# Mutating a nanobody against a Methylobacterium DUF4102 protein

The target is a DUF4102 domain-containing protein from Methylobacterium, and the binder is a 114-residue nanobody. All structures and outcomes here are computed predictions, untested by experiment.

Target: MSLLNPTAALARAVAGVAAQGFVVVARNTRGDSVYLKPDGCTYALRISNHARTPKQRKNHPDAITSLVIRASTGPAQVDALVETALRNFAGERRKREGDRGGKNDEPAVP

Starting design: QVQLVESGGGLVQAEGSLRLSCLVSGDIVGLFRMGWYRQAPGKQREFVARIKLFGDTEYADSVRGRFTISKDNSKKTLYLQMGSLQPEDTAVYYCRLPWGRDYWGQGTQVTVSS

In silico complex, binder last:
């Protein structure tokens, strides 16, 4: 159960989120911040090796949650972090769709 | 608020096949660590099959090679293709999603006659 270095842990996390039908919609130049969206969603989940900066916040306002993996991390722990990140994204999306009223985009009753 | 609804159960002869479906409704963004469990009369609920984060699958030894779990993220549906069914597979089959809270469906009856 070898640890993955932060670059490899990021790659595994991105792959785990993509396996749920998310699509990579943006990366920074270094490739160590990745933004993914589920099909048909205006909101993004950020995965990165470093904390989100004010510039990144300004450039990617649609990123509503972030998973940051700074340290070497075992594969099982990466998977657990991804699962938590997916749950957090779902919750934050629901909160924001509720705040917008949701009716213009999808008149559903949650 | 997540709901799971199983369907596809029924009566089938030994060596026959069935396909179970589990429709997930509510606020979710992926089908991971979802699985199927079953409970025969007078027995404890037991694990049947699970699909993991990357789509890797796990099976109970008693069903390995006969059952196939799969998912369709766009339809929010988990499937269990059951082949070479035997009377010992008779049970109520439940879909499970351990996301936030532990969610279970109502179950669907599978009866395999000899």
């Amino acid at each position: 159960m070898s640890l993955l270095n932060p670059t490899a842990a990021l790659a595994r996390a991105v792959a785990g989120v993509a396996a749920q039908g998310f699509v990579v919609v943006a990366r920074n130049t270094r490739g160590d911040s990745v933004y993914l969206k589920p099909d048909g969603c205006t909101y993004a989940l950020r995965i990165s090796n470093h904390a989100r900066t004010p510039k990144q916040r300004k450039n990617h306002p649609d990123a509503i949650t972030s998973l940051v993996i700074r340290a070497s991390t075992g594969p099982a722990q990466v998977d657990a972090l991804v699962e938590t990140a997916l749950r957090n994204f779902a919750g934050e999306r629901r909160k924001r769709e509720g705040d917008r009223g949701g009716k213009n985009d999808e008149p559903a009753v949650p | 608020q997540v709901q799971l609804v199983e369907s596809g159960g029924g009566l089938v002869q030994a060596e026959g096949s069935l396909r179970l479906s589990c429709l997930v409704s509510g606020d979710i963004v992926g089908l991971f660590r979802m699985g199927w469990y079953r409970q025969a009369p007078g027995k404890q609920r037991e694990f049947v099959a699970r699909i993991k984060l990357f789509g890797d699958t796990e099976y109970a030894d008693s069903v390995r090679g006969r059952f196939t779990i799969s998912k369709d993220n766009s339809k929010k549906t988990l499937y269990l293709q059951m082949g070479s069914l035997q009377p010992e597979d008779t049970a109520v089959y439940y879909c499970r999603l351990p996301w936030g809270r532990d969610y279970w469906g109502q179950g669907t009856q599978v009866t395999v006659s000899s």

Numbering is sequential along each chain, rather than following an antibody scheme.

The binder sits on a mostly helical surface. In CDR1, Val29 and Phe32 pack against target Leu86 and its neighbors, while Asp27 and Arg33 form salt bridges with target Arg94 and Glu83. In CDR2, Leu53 and Phe54 cover target Gly16, and CDR3's Trp99 rests on target Arg87. Target Gln20 hydrogen-bonds to the backbone of binder Leu31 and Leu53.

## 1. p.Arg33Lys + p.Gly55Asn

The predicted effect on binding is favorable. Binder Lys33 keeps the salt bridge to target Glu83 without arginine's closeness to the like-charged target Arg87. Binder Asn55 adds a hydrogen bond to the target's Ala19 backbone. Either could help, and both carry forward.

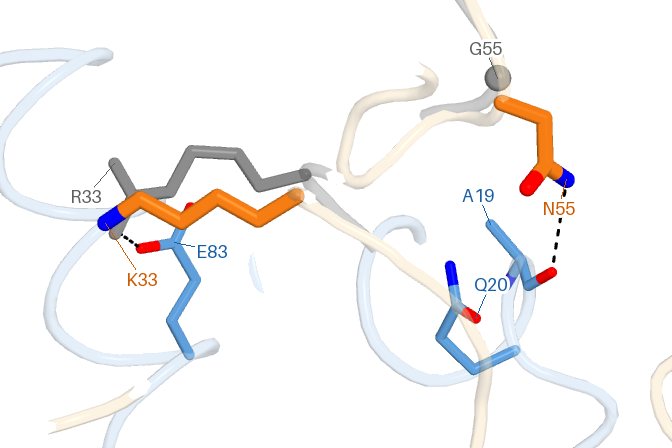
Mutations p.Arg33Lys + p.Gly55Asn near target Ala19, Gln20 and Glu83, with old side chains gray, new ones orange and target residues blue. Here and below, any dashes link polar atoms that lie close in one sampled model; the text goes by what most predictions agree on, which may be fewer bonds.

## 2. p.Asp27Leu + p.Phe32Ile

The model says this pair weakens the interface relative to the best design so far. Binder position 27 gives up target Ala90 and its negative charge beside target Arg94. The smaller Ile32 no longer reaches target Leu86. Either loss may matter, and both mutations are dropped.

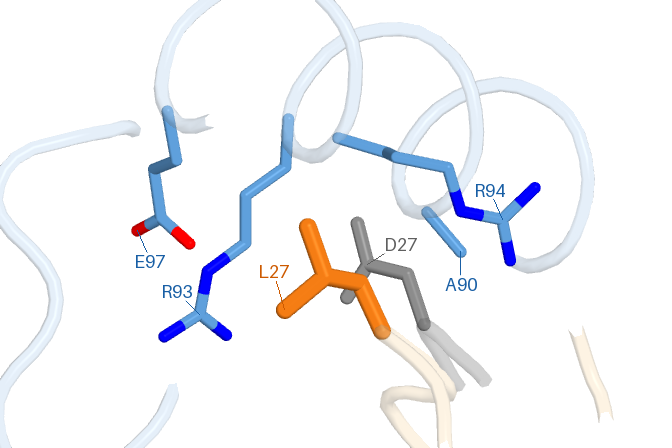
Mutation p.Asp27Leu near target Ala90, Arg93, Arg94 and Glu97.

## 3. p.Asn55His

This mutant is predicted to engage the target less strongly than the best design so far. Binder Asn55 bonds to the target's Ala19 backbone, whereas histidine finds no stable contact, perhaps because its ring fits poorly. Asparagine stays.

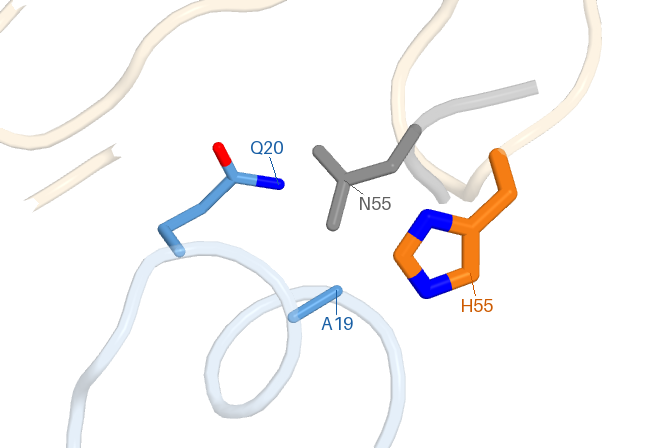
Mutation p.Asn55His near target Ala19 and Gln20.

## 4. p.Lys33Thr + p.Leu53Trp

The computed effect is strongly detrimental, and the binder cannot be placed reliably. Threonine lacks the charge that binder Lys33 offers target Glu83, and tryptophan may be too bulky for Leu53's seat on target Gly16, Asp79 and Val82. Neither is kept.

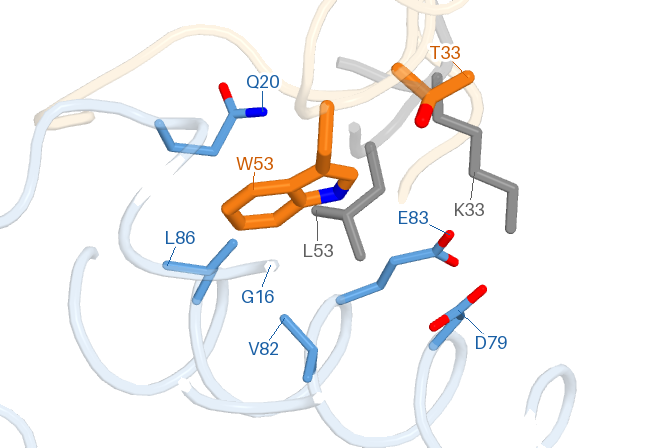
Mutations p.Lys33Thr + p.Leu53Trp laid onto the earlier pose, near target Gly16, Asp79, Val82 and Glu83.

## 5. p.Leu31Thr

The prediction is unfavorable. Binder position 31 keeps its backbone hydrogen bond to target Gln20, and binder Leu53 gains packing on that glutamine. These contacts do not explain the decline. Leucine stays.

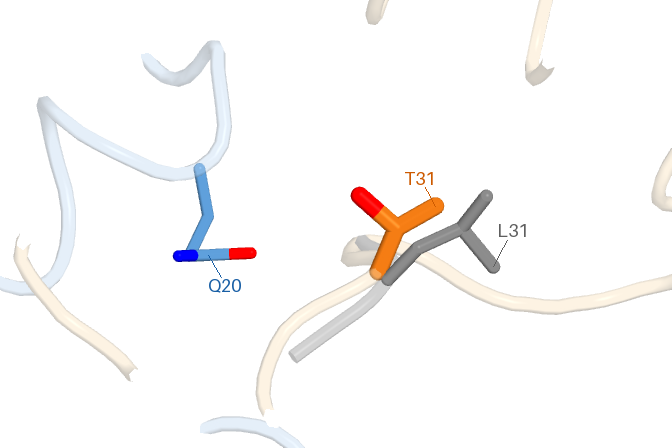
Mutation p.Leu31Thr near target Gln20.

## 6. p.Asn55Ser

The model says serine greatly weakens the interface and it is rejected. Binder position 55 loses its bond to target Ala19, plausibly for lack of reach. Histidine loses the same bond at less cost, so the size of this decline is unexplained.

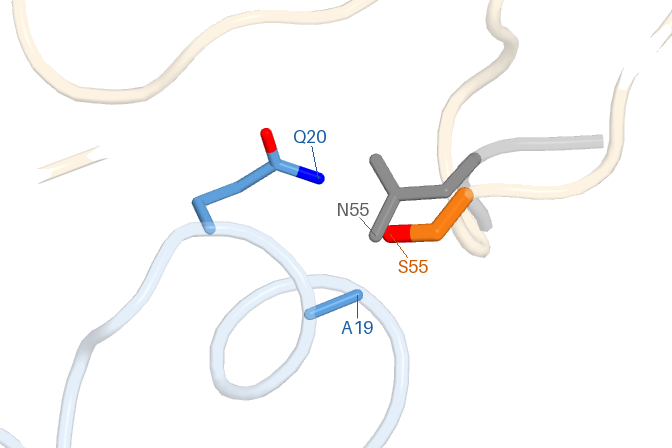
Mutation p.Asn55Ser near target Ala19 and Gln20.

## 7. p.Leu53Phe + p.Gly100Arg

This mutant is expected to bind far less strongly than the best design so far. Binder Phe53 keeps leucine's contacts and adds target Leu86, but binder Asn55 loses its bond to target Ala19. Binder Gly100 grazes target Arg87, whereas arginine settles on nothing. Crowding or charge repulsion could be responsible, and both mutations are dropped.

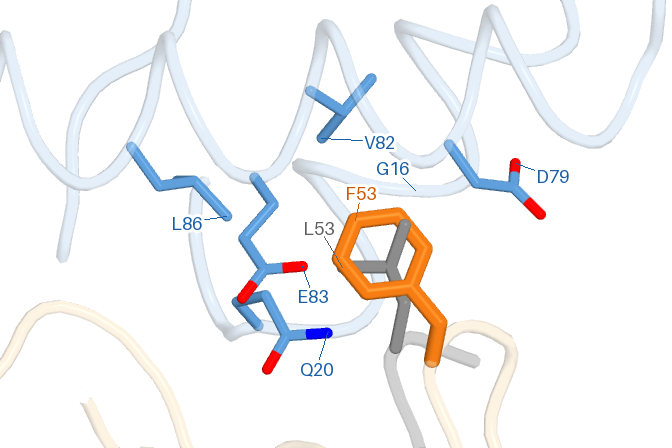
Mutation p.Leu53Phe near target Gly16, Asp79, Val82 and Leu86.

## 8. p.Leu31Glu + p.Leu53Arg

The predicted effect is strongly detrimental. The binder adopts a different pose, losing both backbone bonds to target Gln20 at these positions. Binder Glu31 only brushes that glutamine, and Arg53 only brushes target Gly21. Putting charges where leucines sat may disrupt the fit, and neither is kept.

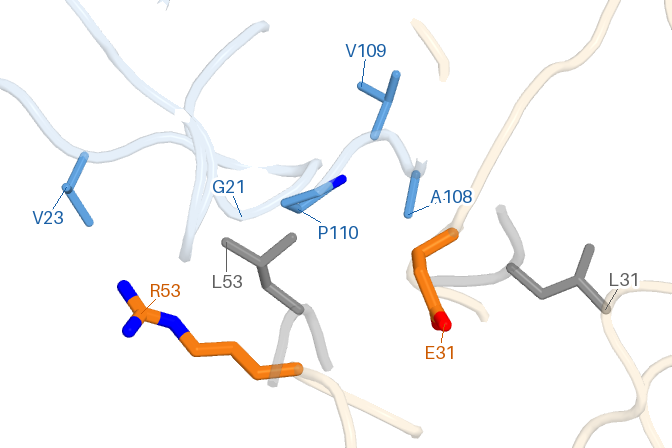
Mutations p.Leu31Glu + p.Leu53Arg, with the old binder laid onto the new pose, near target Gly21, Val23 and Val109.

## 9. p.Phe54Leu

The predicted outcome is favorable. Binder Leu54 packs on target Arg12, Ala15 and Gly16 just as phenylalanine does, and may sit more comfortably against this helix. Binder Asn55 loses its bond to target Ala19, so that bond appears dispensable here. Leu54 joins the best design so far.

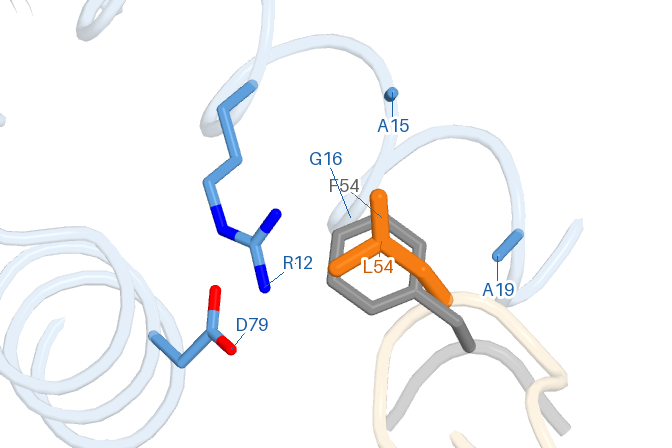
Mutation p.Phe54Leu near target Arg12, Ala15 and Gly16.

## 10. p.Leu53Tyr + p.Gly100Thr

The model says this pair greatly weakens the interface. Binder Tyr53 gains a hydrogen bond to the target's Asp79 backbone but leaves Gly16, and Thr100 only skims target Arg94. Binder Pro98 and Trp99 gain contacts, but Ile28 loses its backbone bond to target Arg93, and Asp27 nears the like-charged target Glu97. Bulk at 53 is again a suspect, though never tested alone. Both mutations are dropped.

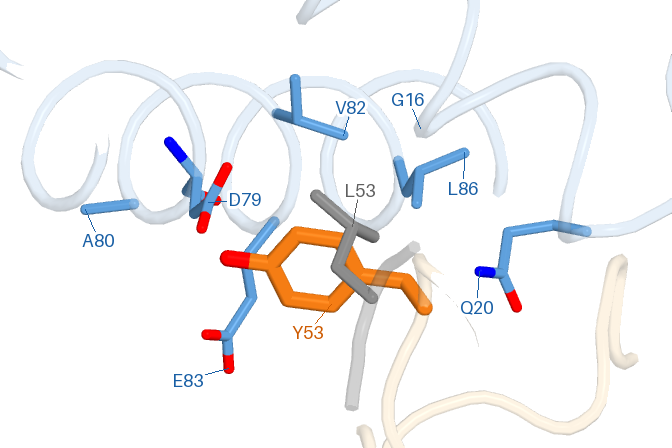
Mutation p.Leu53Tyr near target Gly16, Gln20, Asp79 and Val82.

## 11. p.Phe32Leu

This mutant is predicted to engage the target far less strongly than the best design so far. Binder Leu32 still touches target Gln20, Glu83 and Leu86, and packing even grows elsewhere, so the contacts leave the result unexplained. Phenylalanine's flat ring may fill this site better, and it stays.

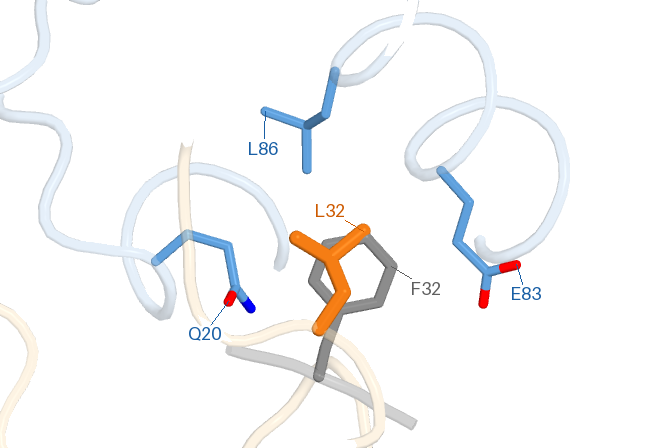
Mutation p.Phe32Leu near target Gln20, Glu83 and Leu86.

## 12. p.Gly30Arg + p.Phe32His

The computed effect is strongly detrimental, with no dependable placement of the binder. Arginine may not fit where binder Gly30 grazes target Gln20, and histidine is a more polar partner for target Leu86 than Phe32 is. Neither carries forward.

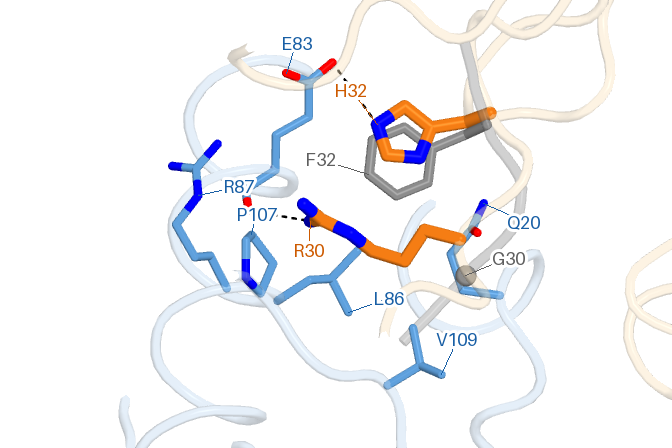
Mutations p.Gly30Arg + p.Phe32His near target Gln20, Glu83 and Leu86.

## 13. p.Leu54Val

The prediction is strongly unfavorable. Binder Val54 retains target Ala15 but loses Arg12 and Gly16. The pose shifts, and binder Asp27, Ile28 and Val29 lose contacts with target Arg94, Arg93 and Phe22, respectively. Valine seems too short to span a patch that leucine and phenylalanine both cover, so leucine stays.

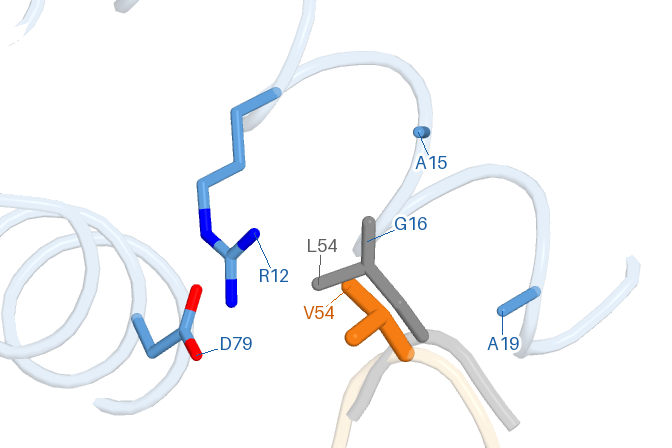
Mutation p.Leu54Val near target Arg12, Ala15 and Gly16.

## 14. p.Pro98Asp

The model says aspartate strengthens the interface. Neither residue at binder position 98 holds a steady target contact, but neighboring Trp99 gains target Ala90 while binder Val29 lets go of target Leu86. The benefit is probably indirect, perhaps through the shape of CDR3. Asp98 carries forward.

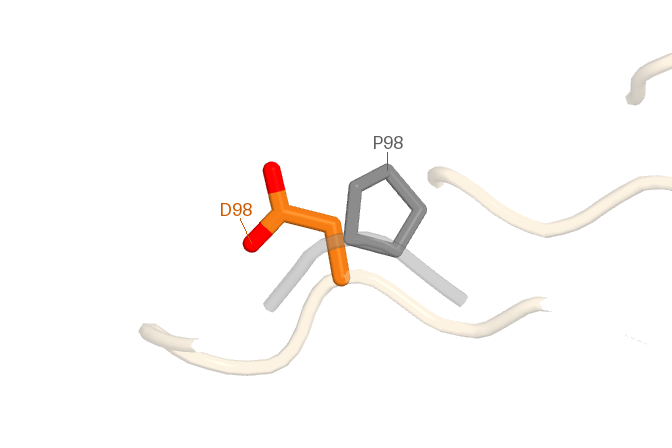
Mutation p.Pro98Asp, with no target residue close enough to draw.

## 15. p.Phe32Tyr + p.Trp99Asp

This mutant is expected to bind less strongly than the best design so far. Binder Tyr32 keeps phenylalanine's contacts, but Asp99 retains only target Arg87, giving up Leu86 and Ala90. Binder Val29 regains target Leu86, while Leu53 loses target Glu83. Losing tryptophan's broad surface is a plausible cause, though tyrosine may contribute. Both are dropped.

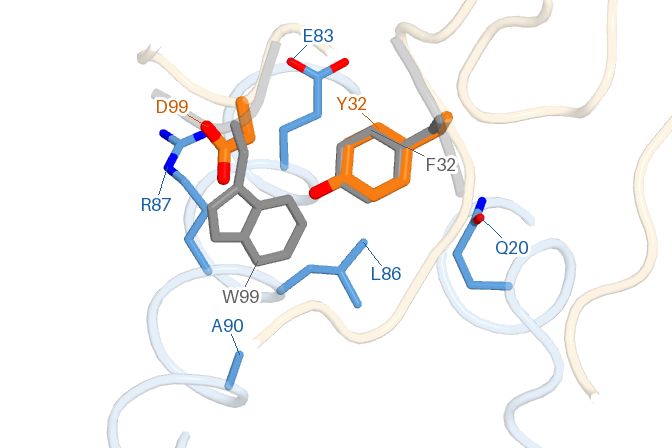
Mutations p.Phe32Tyr + p.Trp99Asp near target Glu83, Leu86, Arg87 and Ala90.

## 16. p.Gly30Asn + p.Asn55Val

The predicted effect is strongly detrimental, and no trustworthy pose emerges. Binder Gly30 and Asn55 only lightly touch target Gln20 and Ala19 beforehand, so lost contacts explain little. Both residues tolerate unusual backbone angles, which these loops may need, and both stay.

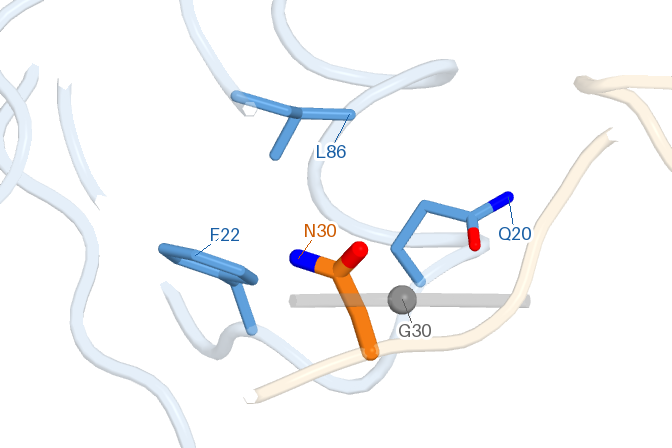
Mutation p.Gly30Asn near target Gln20, Phe22 and Leu86.

## What the predictions favor

The best design overall is mutant 14, carrying p.Arg33Lys + p.Phe54Leu + p.Gly55Asn + p.Pro98Asp. It is predicted to bind far better than the starting design, with a confidently modelled interface.

Final design: QVQLVESGGGLVQAEGSLRLSCLVSGDIVGLFKMGWYRQAPGKQREFVARIKLLNDTEYADSVRGRFTISKDNSKKTLYLQMGSLQPEDTAVYYCRLDWGRDYWGQGTQVTVSS

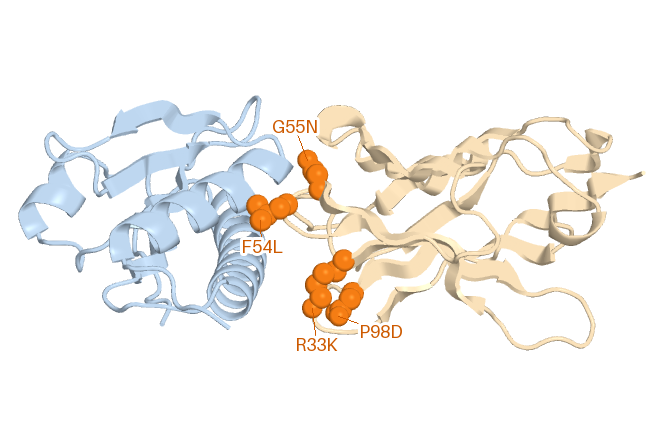
The final complex, with the target pale blue, the binder pale orange and side chains that differ from the start as orange spheres.

The predictions favor well-fitted hydrophobic side chains on the target's helices. Binder Phe32 and Trp99 supply aromatic surface around target Leu86, while Val29 covers target Phe22, Phe89 and Ala90. Leucine suits binder position 53, against target Gly16 and Val82, and position 54, against target Arg12, Ala15 and Gly16.

Polar contacts complete the modelled interface. Binder Lys33 and Asp27 pair with target Glu83 and Arg94. Target Gln20 bonds to the backbone of binder Leu31 and Leu53 and to framework Lys71. Asn55 and Asp98 are favored despite lacking firm target contacts in the final design.

The predictions argue against the single substitutions of leucine at binder position 32, valine at 54, threonine at 31, and serine or histidine at 55. Aromatic or charged residues at 53 and replacements for Gly30 or Gly100 also fare badly, though only paired mutations support that warning. Extra contacts alone do not ensure better predicted binding.